# Designing a Helical Binder for a Bacterial Nucleotidyltransferase Domain

The target is the polymerase beta nucleotidyltransferase domain-containing protein from Bacteria, possibly one domain of a longer chain. The binder is a minibinder of 89 residues. The site poses a mixed chemical problem: greasy side chains lie among acidic ones, so a binder must cover the first without leaving the second unpaired. Every structure and every outcome below is a computed prediction from a model's view of the interface, and nothing here was measured.

Target sequence: MKAKAMKITADRKETLLAEIRGCLEKHRDIVFAYAHGSFATEDNFNDIDIAVFLDNIPDSPLQTELVLEAELENAVRDFPMDVRVLNNSPLSFRYNVIRFGQPLLVNDDDIRSDFVETVISNYLDFAPFRRMYLRETLGLAL

Starting design: MSEISKAAIELMELLRQRGLASEKGMAMLEELVRMQAEGVKGGIAEIIYKRLIKQLIRYGQSLLETISKEDVELISTANRLIKEARKLQ

The predicted pose of the binder on its target:
């Protein structure tokens, strides 16, 4: 049964983040993680969205996601958890996570920074190509 | 073949035909069919299976919100997936 979206105090949100961080820290293969979605940006939400970057792409990202969700929901019973592996996710998803999400766990900040730079660079490369397409096809002076 | 596997296979075929297949959605449907065929042997497999069923229900509900109301076949198959998945919770 789904719970309605609920408002949450800043203190309670910090406690939830600390509990989630504590669970994720036990997984040595997690290099960094972000909270994202409405949990990261709003006061009311239905579930908690977590994105994890692993030291190697797992054989089954789906199974890894499902196991982590189960562990997190067992430790933090108030909200449903959604976990997504960042390593092989679509570019637009990765961009949205780093642009609008919040770092939750950072075990190697050099790797996280390199990831962020790469995602932003790749995402912005579509803007030059889209501008060239508009210029050549539609005659726009951009 | 179980009823949920039949629904999952049909759903995958319809989603491909309609150009609506997503990587994660197809991965979940394929994993369900695989686990149904192999059996769930307890331990971690049971944890994965329970979560997969929950996520497939959410996925089916999301499909119903976005697919054309004119596509009776796709709607019927998505509803059948949800119905069979709920029996397994």
């Amino acid at each position: 049964m789904k719970a309605k979206a609920m408002k949450i105090t800043a203190d309670r949100k910090e406690t939830l983040l600390a509990e989630i961080r504590g669970c994720l820290e036990k997984h040595r293969d997690i290099v960094f993680a972000y909270a994202h979605g409405s949990f990261a940006t709003e006061d009311n939400f239905n579930d908690i969205d977590i994105a994890v970057f692993l030291d190697n792409i797992p054989d089954s990202p789906l199974q890894t996601e499902l196991v982590l969700e189960a562990e997190l929901e067992n430790a933090v019973r108030d909200f449903p958890m959604d976990v997504r592996v960042l390593n092989n996710s679509p570019l637009s998803f990765r961009y949205n996570v780093i642009r609008f999400g919040q770092p939750l766990l950072v075990n190697d900040d050099d790797i996280r920074s390199d990831f962020v730079e790469t995602v932003i660079s790749n995402y912005l490369d579509f803007a030059p190509f889209r501008r060239m397409y508009l210029r050549e096809t539609l005659g726009l002076a951009l | 073949m179980s009823e949920i596997s039949k629904a999952a296979i049909e759903l995958m075929e319809l989603l491909r035909q309609r150009g609506l297949a997503s990587e994660k959605g197809m991965a979940m449907l394929e994993e369900l069919v695989r686990m149904q065929a192999e059996g769930v042997k307890g331990g971690i497999a049971e944890i994965i299976y329970k979560r997969l069923i929950k996520q497939l229900i959410r996925y089916g509900q999301s499909l119903l919100e976005t697919i054309s109301k004119e596509d009776v076949e796709l709607i019927s198959t998505a509803n059948r997936l949800i119905k069979e998945a709920r029996k397994l919770q």

On the target, one helix offers Leu62, Leu66, Val67 and Ala70 alongside Glu65, Glu69 and Glu73. Nearby lie a strand running from Met81 to Arg84 and two loop prolines, Pro80 and Pro90. The binder answers with helices 2 and 3. Edit codes such as I47W always refer to the binder.

## I47W/R51Y

Both changes fell on helix 3. Ile47 only grazed the target's Ala70. Arg51 was central: it lay against the target's Leu66, Glu69 and Ala70, formed salt bridges with Glu69 and Glu73, and hydrogen-bonded to the backbone of Met81.

The variant is predicted to bind far worse, so the working design stayed as it was. The model gave no trustworthy placement for the new side chains. Tyrosine has no positive charge to offer the two glutamates, which may be part of the reason.

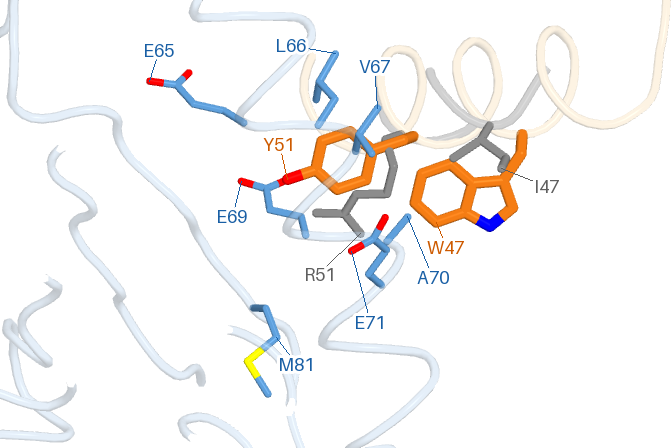
I47W and R51Y in orange over the old side chains in gray, laid onto the earlier pose, with target residues in blue, including Leu66, Glu69, Ala70 and Met81. The close-ups each come from a single predicted structure, whose polar contacts are dashed; the text goes by what most predictions agree on, which may be fewer bonds.

## Q55Y/R58Y

Further along helix 3, Gln55 hydrogen-bonded to the target's Glu69, and Arg58 formed salt bridges with Asp47 and Asp82. Two tyrosines replaced them.

This variant too is predicted to bind far worse, and it was set aside. Its interface could not be modelled with confidence. Losing arginine's charge beside two aspartates is a plausible cost, though the pair cannot be separated.

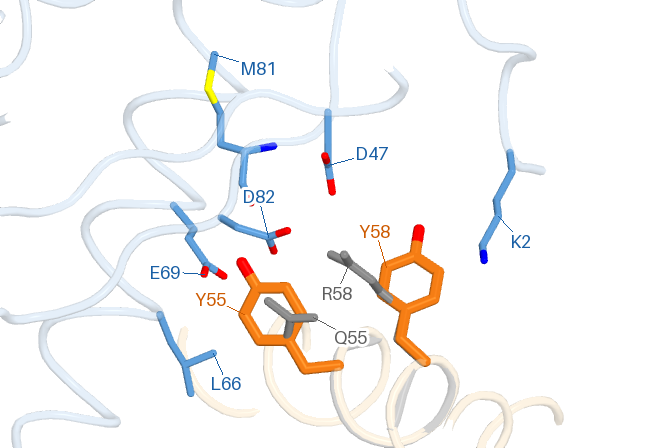
Q55Y and R58Y laid onto the earlier pose, near the target's Asp47, Glu69, Met81 and Asp82.

## K24L/M28F

Here the changes moved to helix 2. Lys24 formed a salt bridge with the target's Glu65, although it also sat near the like-charged Arg84. Met28 rested on Leu62.

The prediction was much weaker binding, and the working design was kept. No reliable contacts can be listed for Leu24 or Phe28. Leucine cannot pair with an acid, which probably hurt; what phenylalanine contributed is unknown.

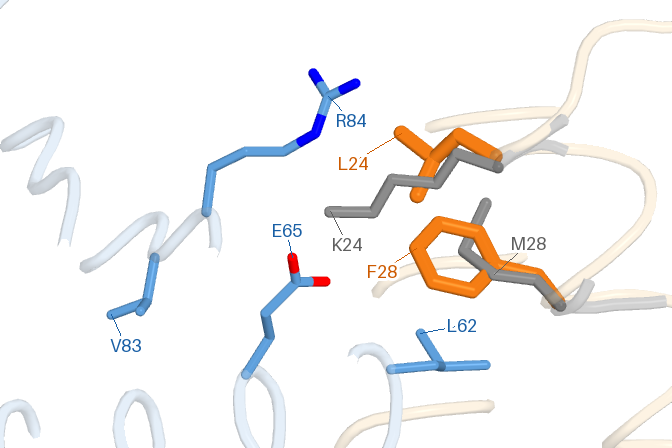
K24L and M28F laid onto the earlier pose, near the target's Leu62, Glu65, Val83 and Arg84.

## I47D/R51Y

R51Y was tried again with a different partner, an aspartate at position 47. The old residues were those of the first variant: Ile47 at the edge near the target's Ala70, and Arg51 with its salt bridges to Glu69 and Glu73.

The variant is predicted to bind far worse, and the working design did not move. Once more the pose was unreliable. An added negative charge near an acidic helix may have compounded the loss of arginine's positive one.

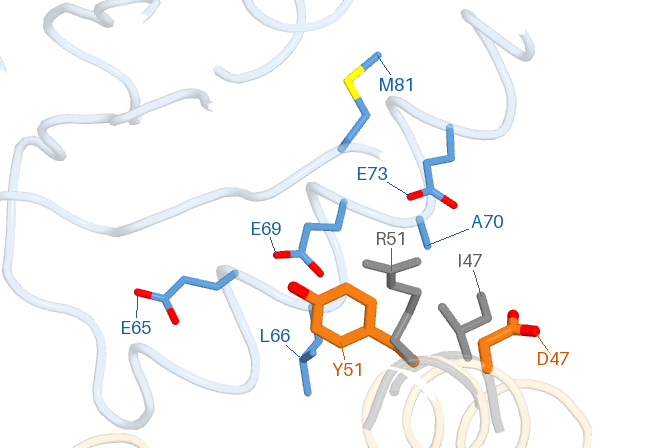
I47D and R51Y laid onto the earlier pose, near the target's Leu66, Glu69, Ala70 and Glu73.

## M28Y/I48H

Met28 lay against the target's Leu62, and Ile48, on helix 3, covered Gln63 and Val67. Tyrosine and histidine took their places.

Binding is predicted to be far worse, so neither change was carried forward. The model did not settle on a dependable interface. Histidine is more polar than isoleucine and likely a poorer partner for valine.

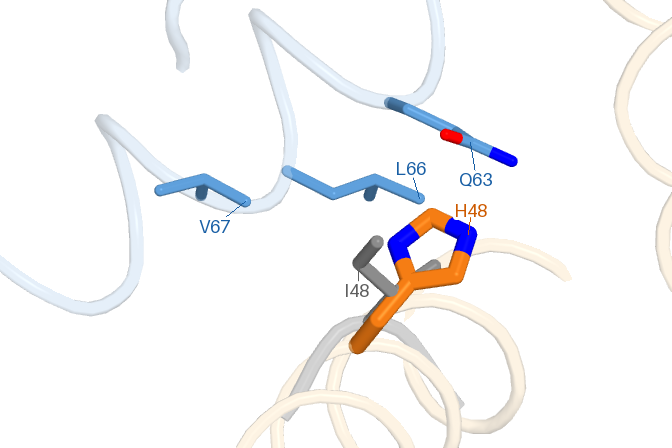
I48H laid onto the earlier pose, near the target's Gln63, Leu66 and Val67.

## E13F/R51N

Glu13, on helix 1, had no steady contact with the target. Arg51 still had its full set: Leu66, Glu69, Ala70, Glu73 and the backbone of Met81. It now became asparagine.

This variant is predicted to bind far better, and it became the working design. Asn51 hydrogen-bonded to the target's Glu69 and the backbone of Leu66, and touched Ala70. Elsewhere, Glu23 gained contact with Pro90 and Lys24 with Leu62. Phe13 made no steady contact. Position 51 lost its salt bridges, so the contacts there do not explain the gain; a smaller, uncharged side chain may simply be easier to fit. The share due to E13F is unknown.

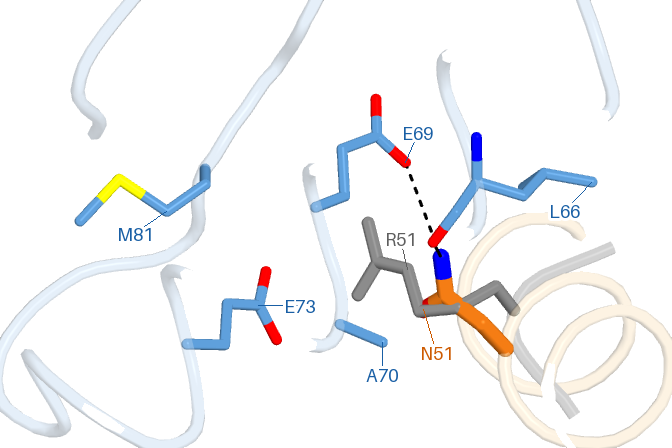
R51N at the target's Leu66, Glu69, Ala70, Glu73 and Met81.

## L52N/E65W

Leu52, on helix 3, lay against the target's Leu66. The binder's own Glu65, near the end of that helix, just brushed the target's Lys2.

The variant is predicted to bind far worse than the new working design, which was retained. No trustworthy pose emerged. Asparagine is a poor substitute for leucine against a greasy neighbor, a likely contributor.

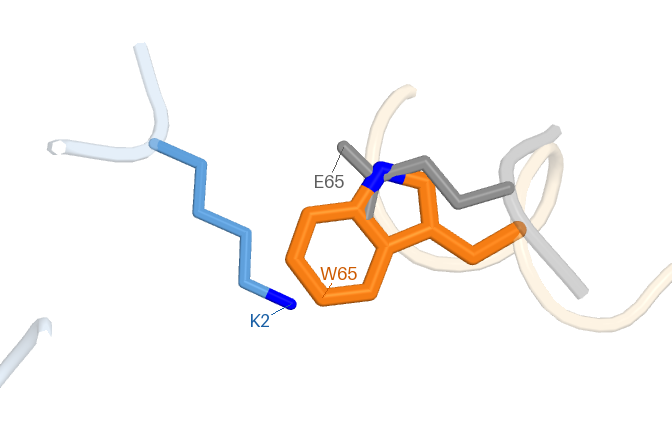
E65W laid onto the earlier pose, near the target's Lys2.

## K24E/E65T

In the working design, Lys24 touched the target's Leu62, formed salt bridges with Glu69 and Asp82, and hydrogen-bonded to the backbone of Val83. The binder's Glu65 was still at the margin by Lys2. The changes were to glutamate and threonine.

Much poorer binding is predicted, and the changes were dropped. The new contacts could not be modelled confidently. Reversing the charge at position 24 would set acid against acid, the most probable source of trouble.

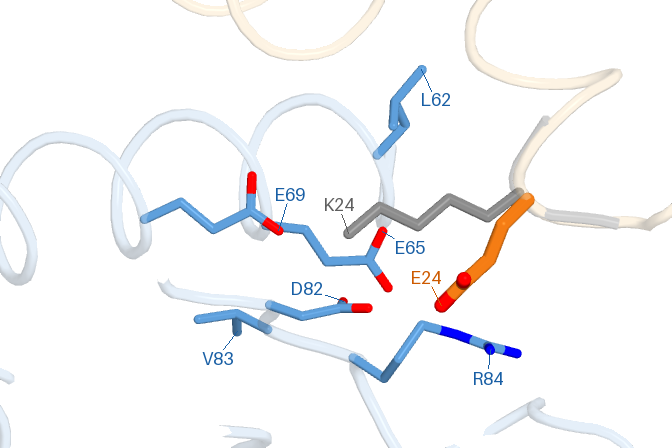
K24E laid onto the earlier pose, near the target's Leu62, Glu69, Asp82 and Val83.

## E31D/N51Y

Glu31, on helix 2, lay against the target's Leu62 and hydrogen-bonded to Gln63. Asn51 held its hydrogen bonds to Glu69 and the backbone of Leu66. Aspartate and tyrosine were put in.

The variant is predicted to bind far worse, leaving the working design in place. Its pose was not dependable. Tyrosine is much bulkier than asparagine and may not fit, while aspartate, shorter than glutamate, may not reach as well.

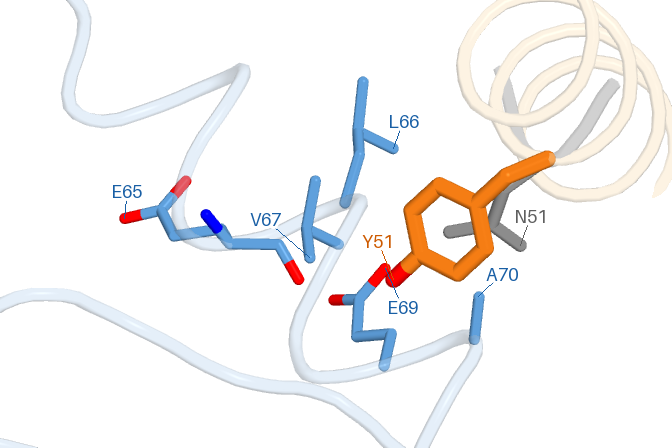
N51Y laid onto the earlier pose, near the target's Leu66, Val67, Glu69 and Ala70.

## R34M/K54R

Arg34, on helix 2, made only marginal contact with the target's Gln63. Lys54, on helix 3, formed a salt bridge with Glu73, and arginine would keep its positive charge.

Even so, the variant is predicted to bind far worse, and it was not kept. The model offered no confident interface, and the earlier contacts do not explain so large a drop.

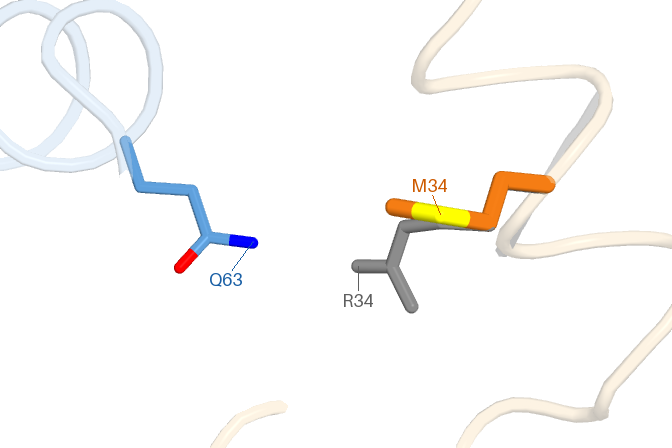
R34M laid onto the earlier pose, near the target's Gln63.

## N51Q/T77V

Asn51 had its two hydrogen bonds and its contact with the target's Ala70. Thr77, on helix 4, had no steady contact. The first change lengthened the side chain by one carbon; the second replaced a polar residue with a greasy one.

This variant is predicted to bind better, and it became the working design. Gln51 lay against the target's Leu66, Glu69 and Ala70, while nearby Gln55 gained contact with Glu69 and a hydrogen bond to the backbone of Met81. The longer side chain may cover more of the helix. Val77 still touched nothing, and its share cannot be isolated.

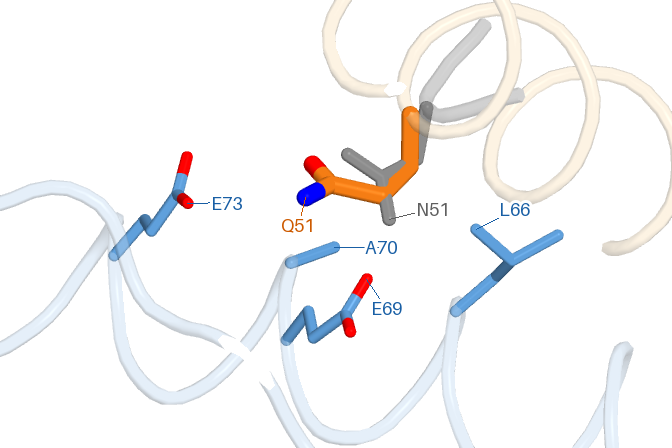
N51Q at the target's Leu66, Glu69, Ala70 and Glu73.

## A7V/A37K

Ala7, on helix 1, and Ala37, on helix 2, both lacked steady contact with the target.

The variant is predicted to bind about as well as the working design, which was left unchanged. Val7 and Lys37 made no steady contact either, in keeping with the flat result.

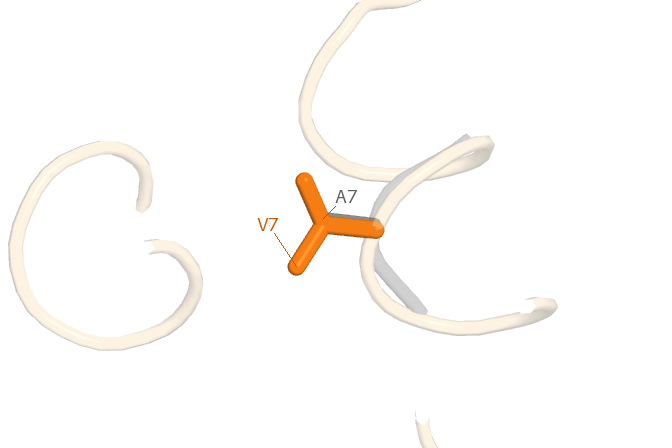
A7V on the binder; no target residue is close enough to be drawn.

## K6R/G43S

Lys6, on helix 1, and Gly43, in a loop, were likewise away from the target.

Predicted binding was again about level, and the working design stood. The new residues made no steady contact. Ile44, next to the loop change, lost its contact with the target's Val67, apparently at little cost.

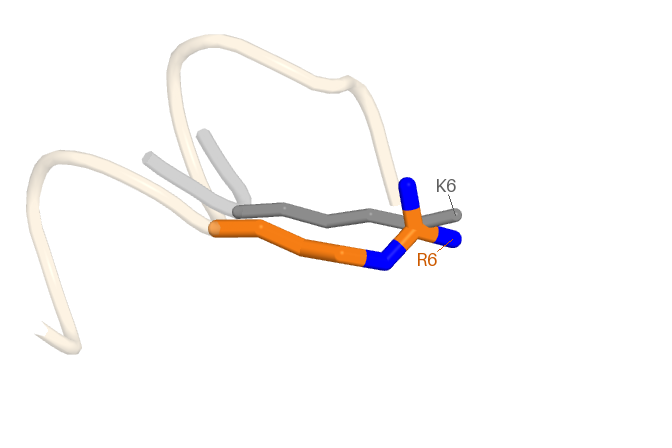
K6R on the binder; no target residue is close enough to be drawn.

## K24Y/E31R

Lys24 now touched the target's Leu62 and Arg84, with salt bridges to Glu69 and Asp82 and a hydrogen bond to the backbone of Val83. Glu31 kept its contacts with Leu62 and Gln63.

The variant is predicted to bind far worse, and it was rejected. No pose could be trusted. Tyrosine cannot replace lysine's charge between two acids, a likely part of the loss.

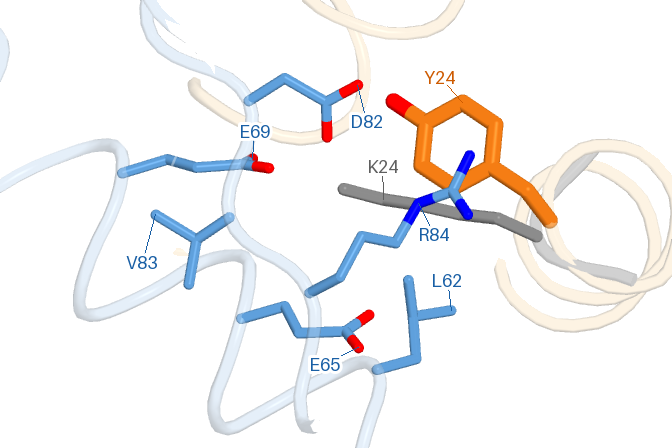
K24Y laid onto the earlier pose, near the target's Leu62, Glu69, Asp82 and Arg84.

## Q51Y/Q55L

Gln51 covered the target's Leu66, Glu69 and Ala70. Gln55 touched Leu66 and Glu69, and hydrogen-bonded to Glu69 and the backbone of Met81.

Far worse binding is predicted, and the working design was retained. The interface was again unresolved. Leucine cannot form the hydrogen bonds that glutamine's side chain made, and tyrosine may be too bulky at 51.

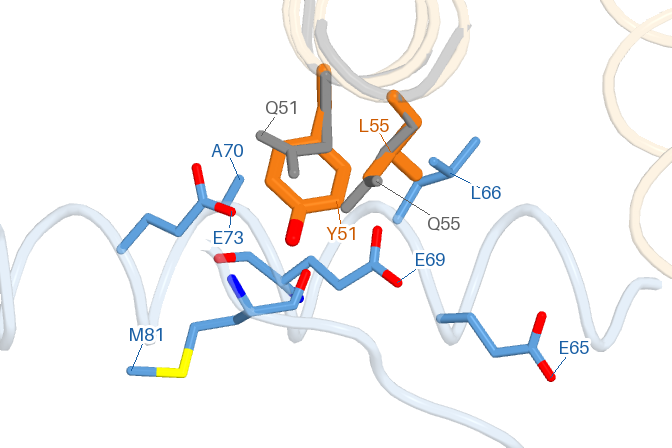
Q51Y and Q55L laid onto the earlier pose, near the target's Leu66, Glu69, Ala70 and Met81.

## E31R/Q55W

Glu31 sat at the target's Leu62 and Gln63, and Gln55 at Leu66, Glu69 and Met81. Arginine reversed one charge; tryptophan put a large aromatic ring at the other position.

The variant is predicted to bind far worse, so nothing was carried forward. Its contacts could not be assigned. Tryptophan's bulk is a reasonable suspect, but E31R may matter as much.

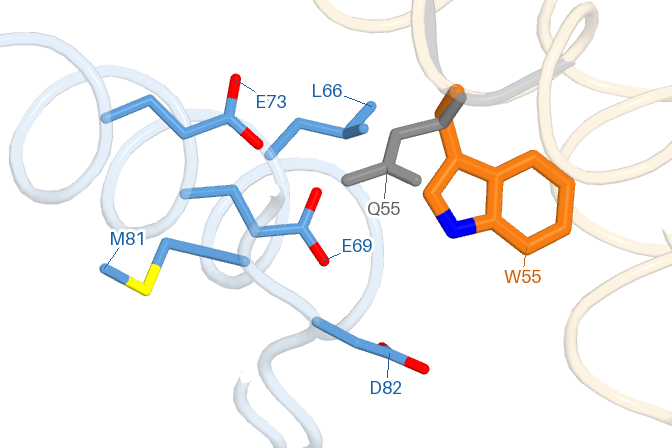
Q55W laid onto the earlier pose, near the target's Leu66, Glu69, Met81 and Asp82.

## K24Y/K54R

Lys24 had its contacts with Leu62 and Arg84, its salt bridges to Glu69 and Asp82, and its bond to the backbone of Val83. Lys54 paired with the target's Glu73.

The variant is predicted to bind far worse, and the working design stayed. This time the pose was clear. Arg54 kept the salt bridge to Glu73, whereas Tyr24 touched only Arg84. Glu23 lost Pro90, while Gln51 gained a hydrogen bond to Glu69 and Arg58 one to the backbone of Met81. Those gains evidently did not compensate, and the lost lysine contacts are the likeliest cause.

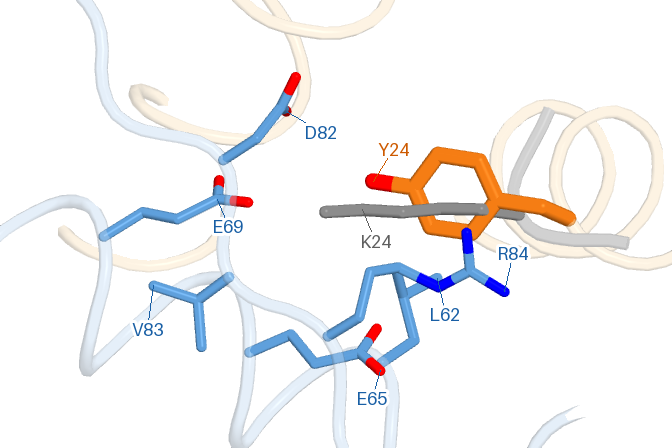
K24Y near the target's Leu62, Glu69, Asp82, Val83 and Arg84.

## The final design

The best design is the N51Q/T77V variant, which also carries E13F. It is predicted to bind far better than the starting design.

Final design: MSEISKAAIELMFLLRQRGLASEKGMAMLEELVRMQAEGVKGGIAEIIYKQLIKQLIRYGQSLLETISKEDVELISVANRLIKEARKLQ

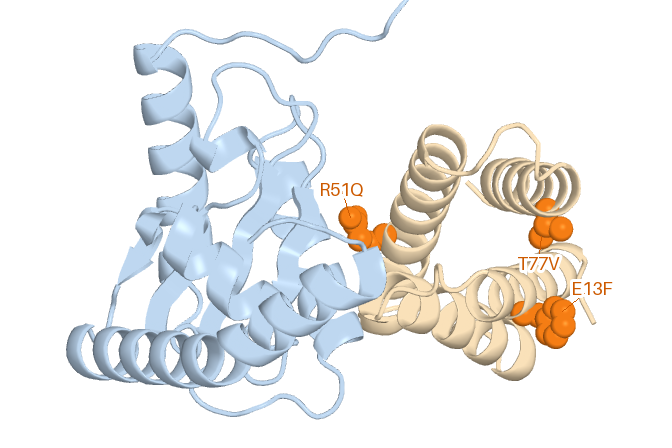
The whole final complex, with the target in pale blue, the binder in pale orange, and side chains that differ from the start as orange spheres.

## What this target wants from a binder

The predictions favor a two-helix interface that matches grease with grease and answers acids with positive charge or hydrogen bonds.

Position 24 has the steadiest lesson: keep lysine. Leucine, glutamate and tyrosine all fared far worse there, always with a partner change. Lysine serves Glu69, Asp82 and the backbone of Val83 together. At 54 and 58, positive side chains pair with Glu73. Arginine at 54 kept that pairing in one variant, yet both variants containing it did far worse, so lysine is the safer choice.

Position 51 favors a mid-sized, uncharged polar side chain. Asparagine was predicted to improve on arginine, and glutamine on asparagine, though each arrived with another change. Tyrosine failed in all four pairings. At 55, glutamine suits Glu69 and Met81; tyrosine, leucine and tryptophan all came with large predicted losses.

Greasy residues at 28, 48 and 52 cover Leu62, Val67 and Leu66, and polar replacements at 48 and 52 coincided with large losses. Glutamate at 31 is best left alone.

Avoid aromatic side chains at the central positions and negative charge facing the acidic helix. Away from the interface, changes at 6, 7, 37 and 43 made little difference, while the contributions of Phe13 and Val77 remain open.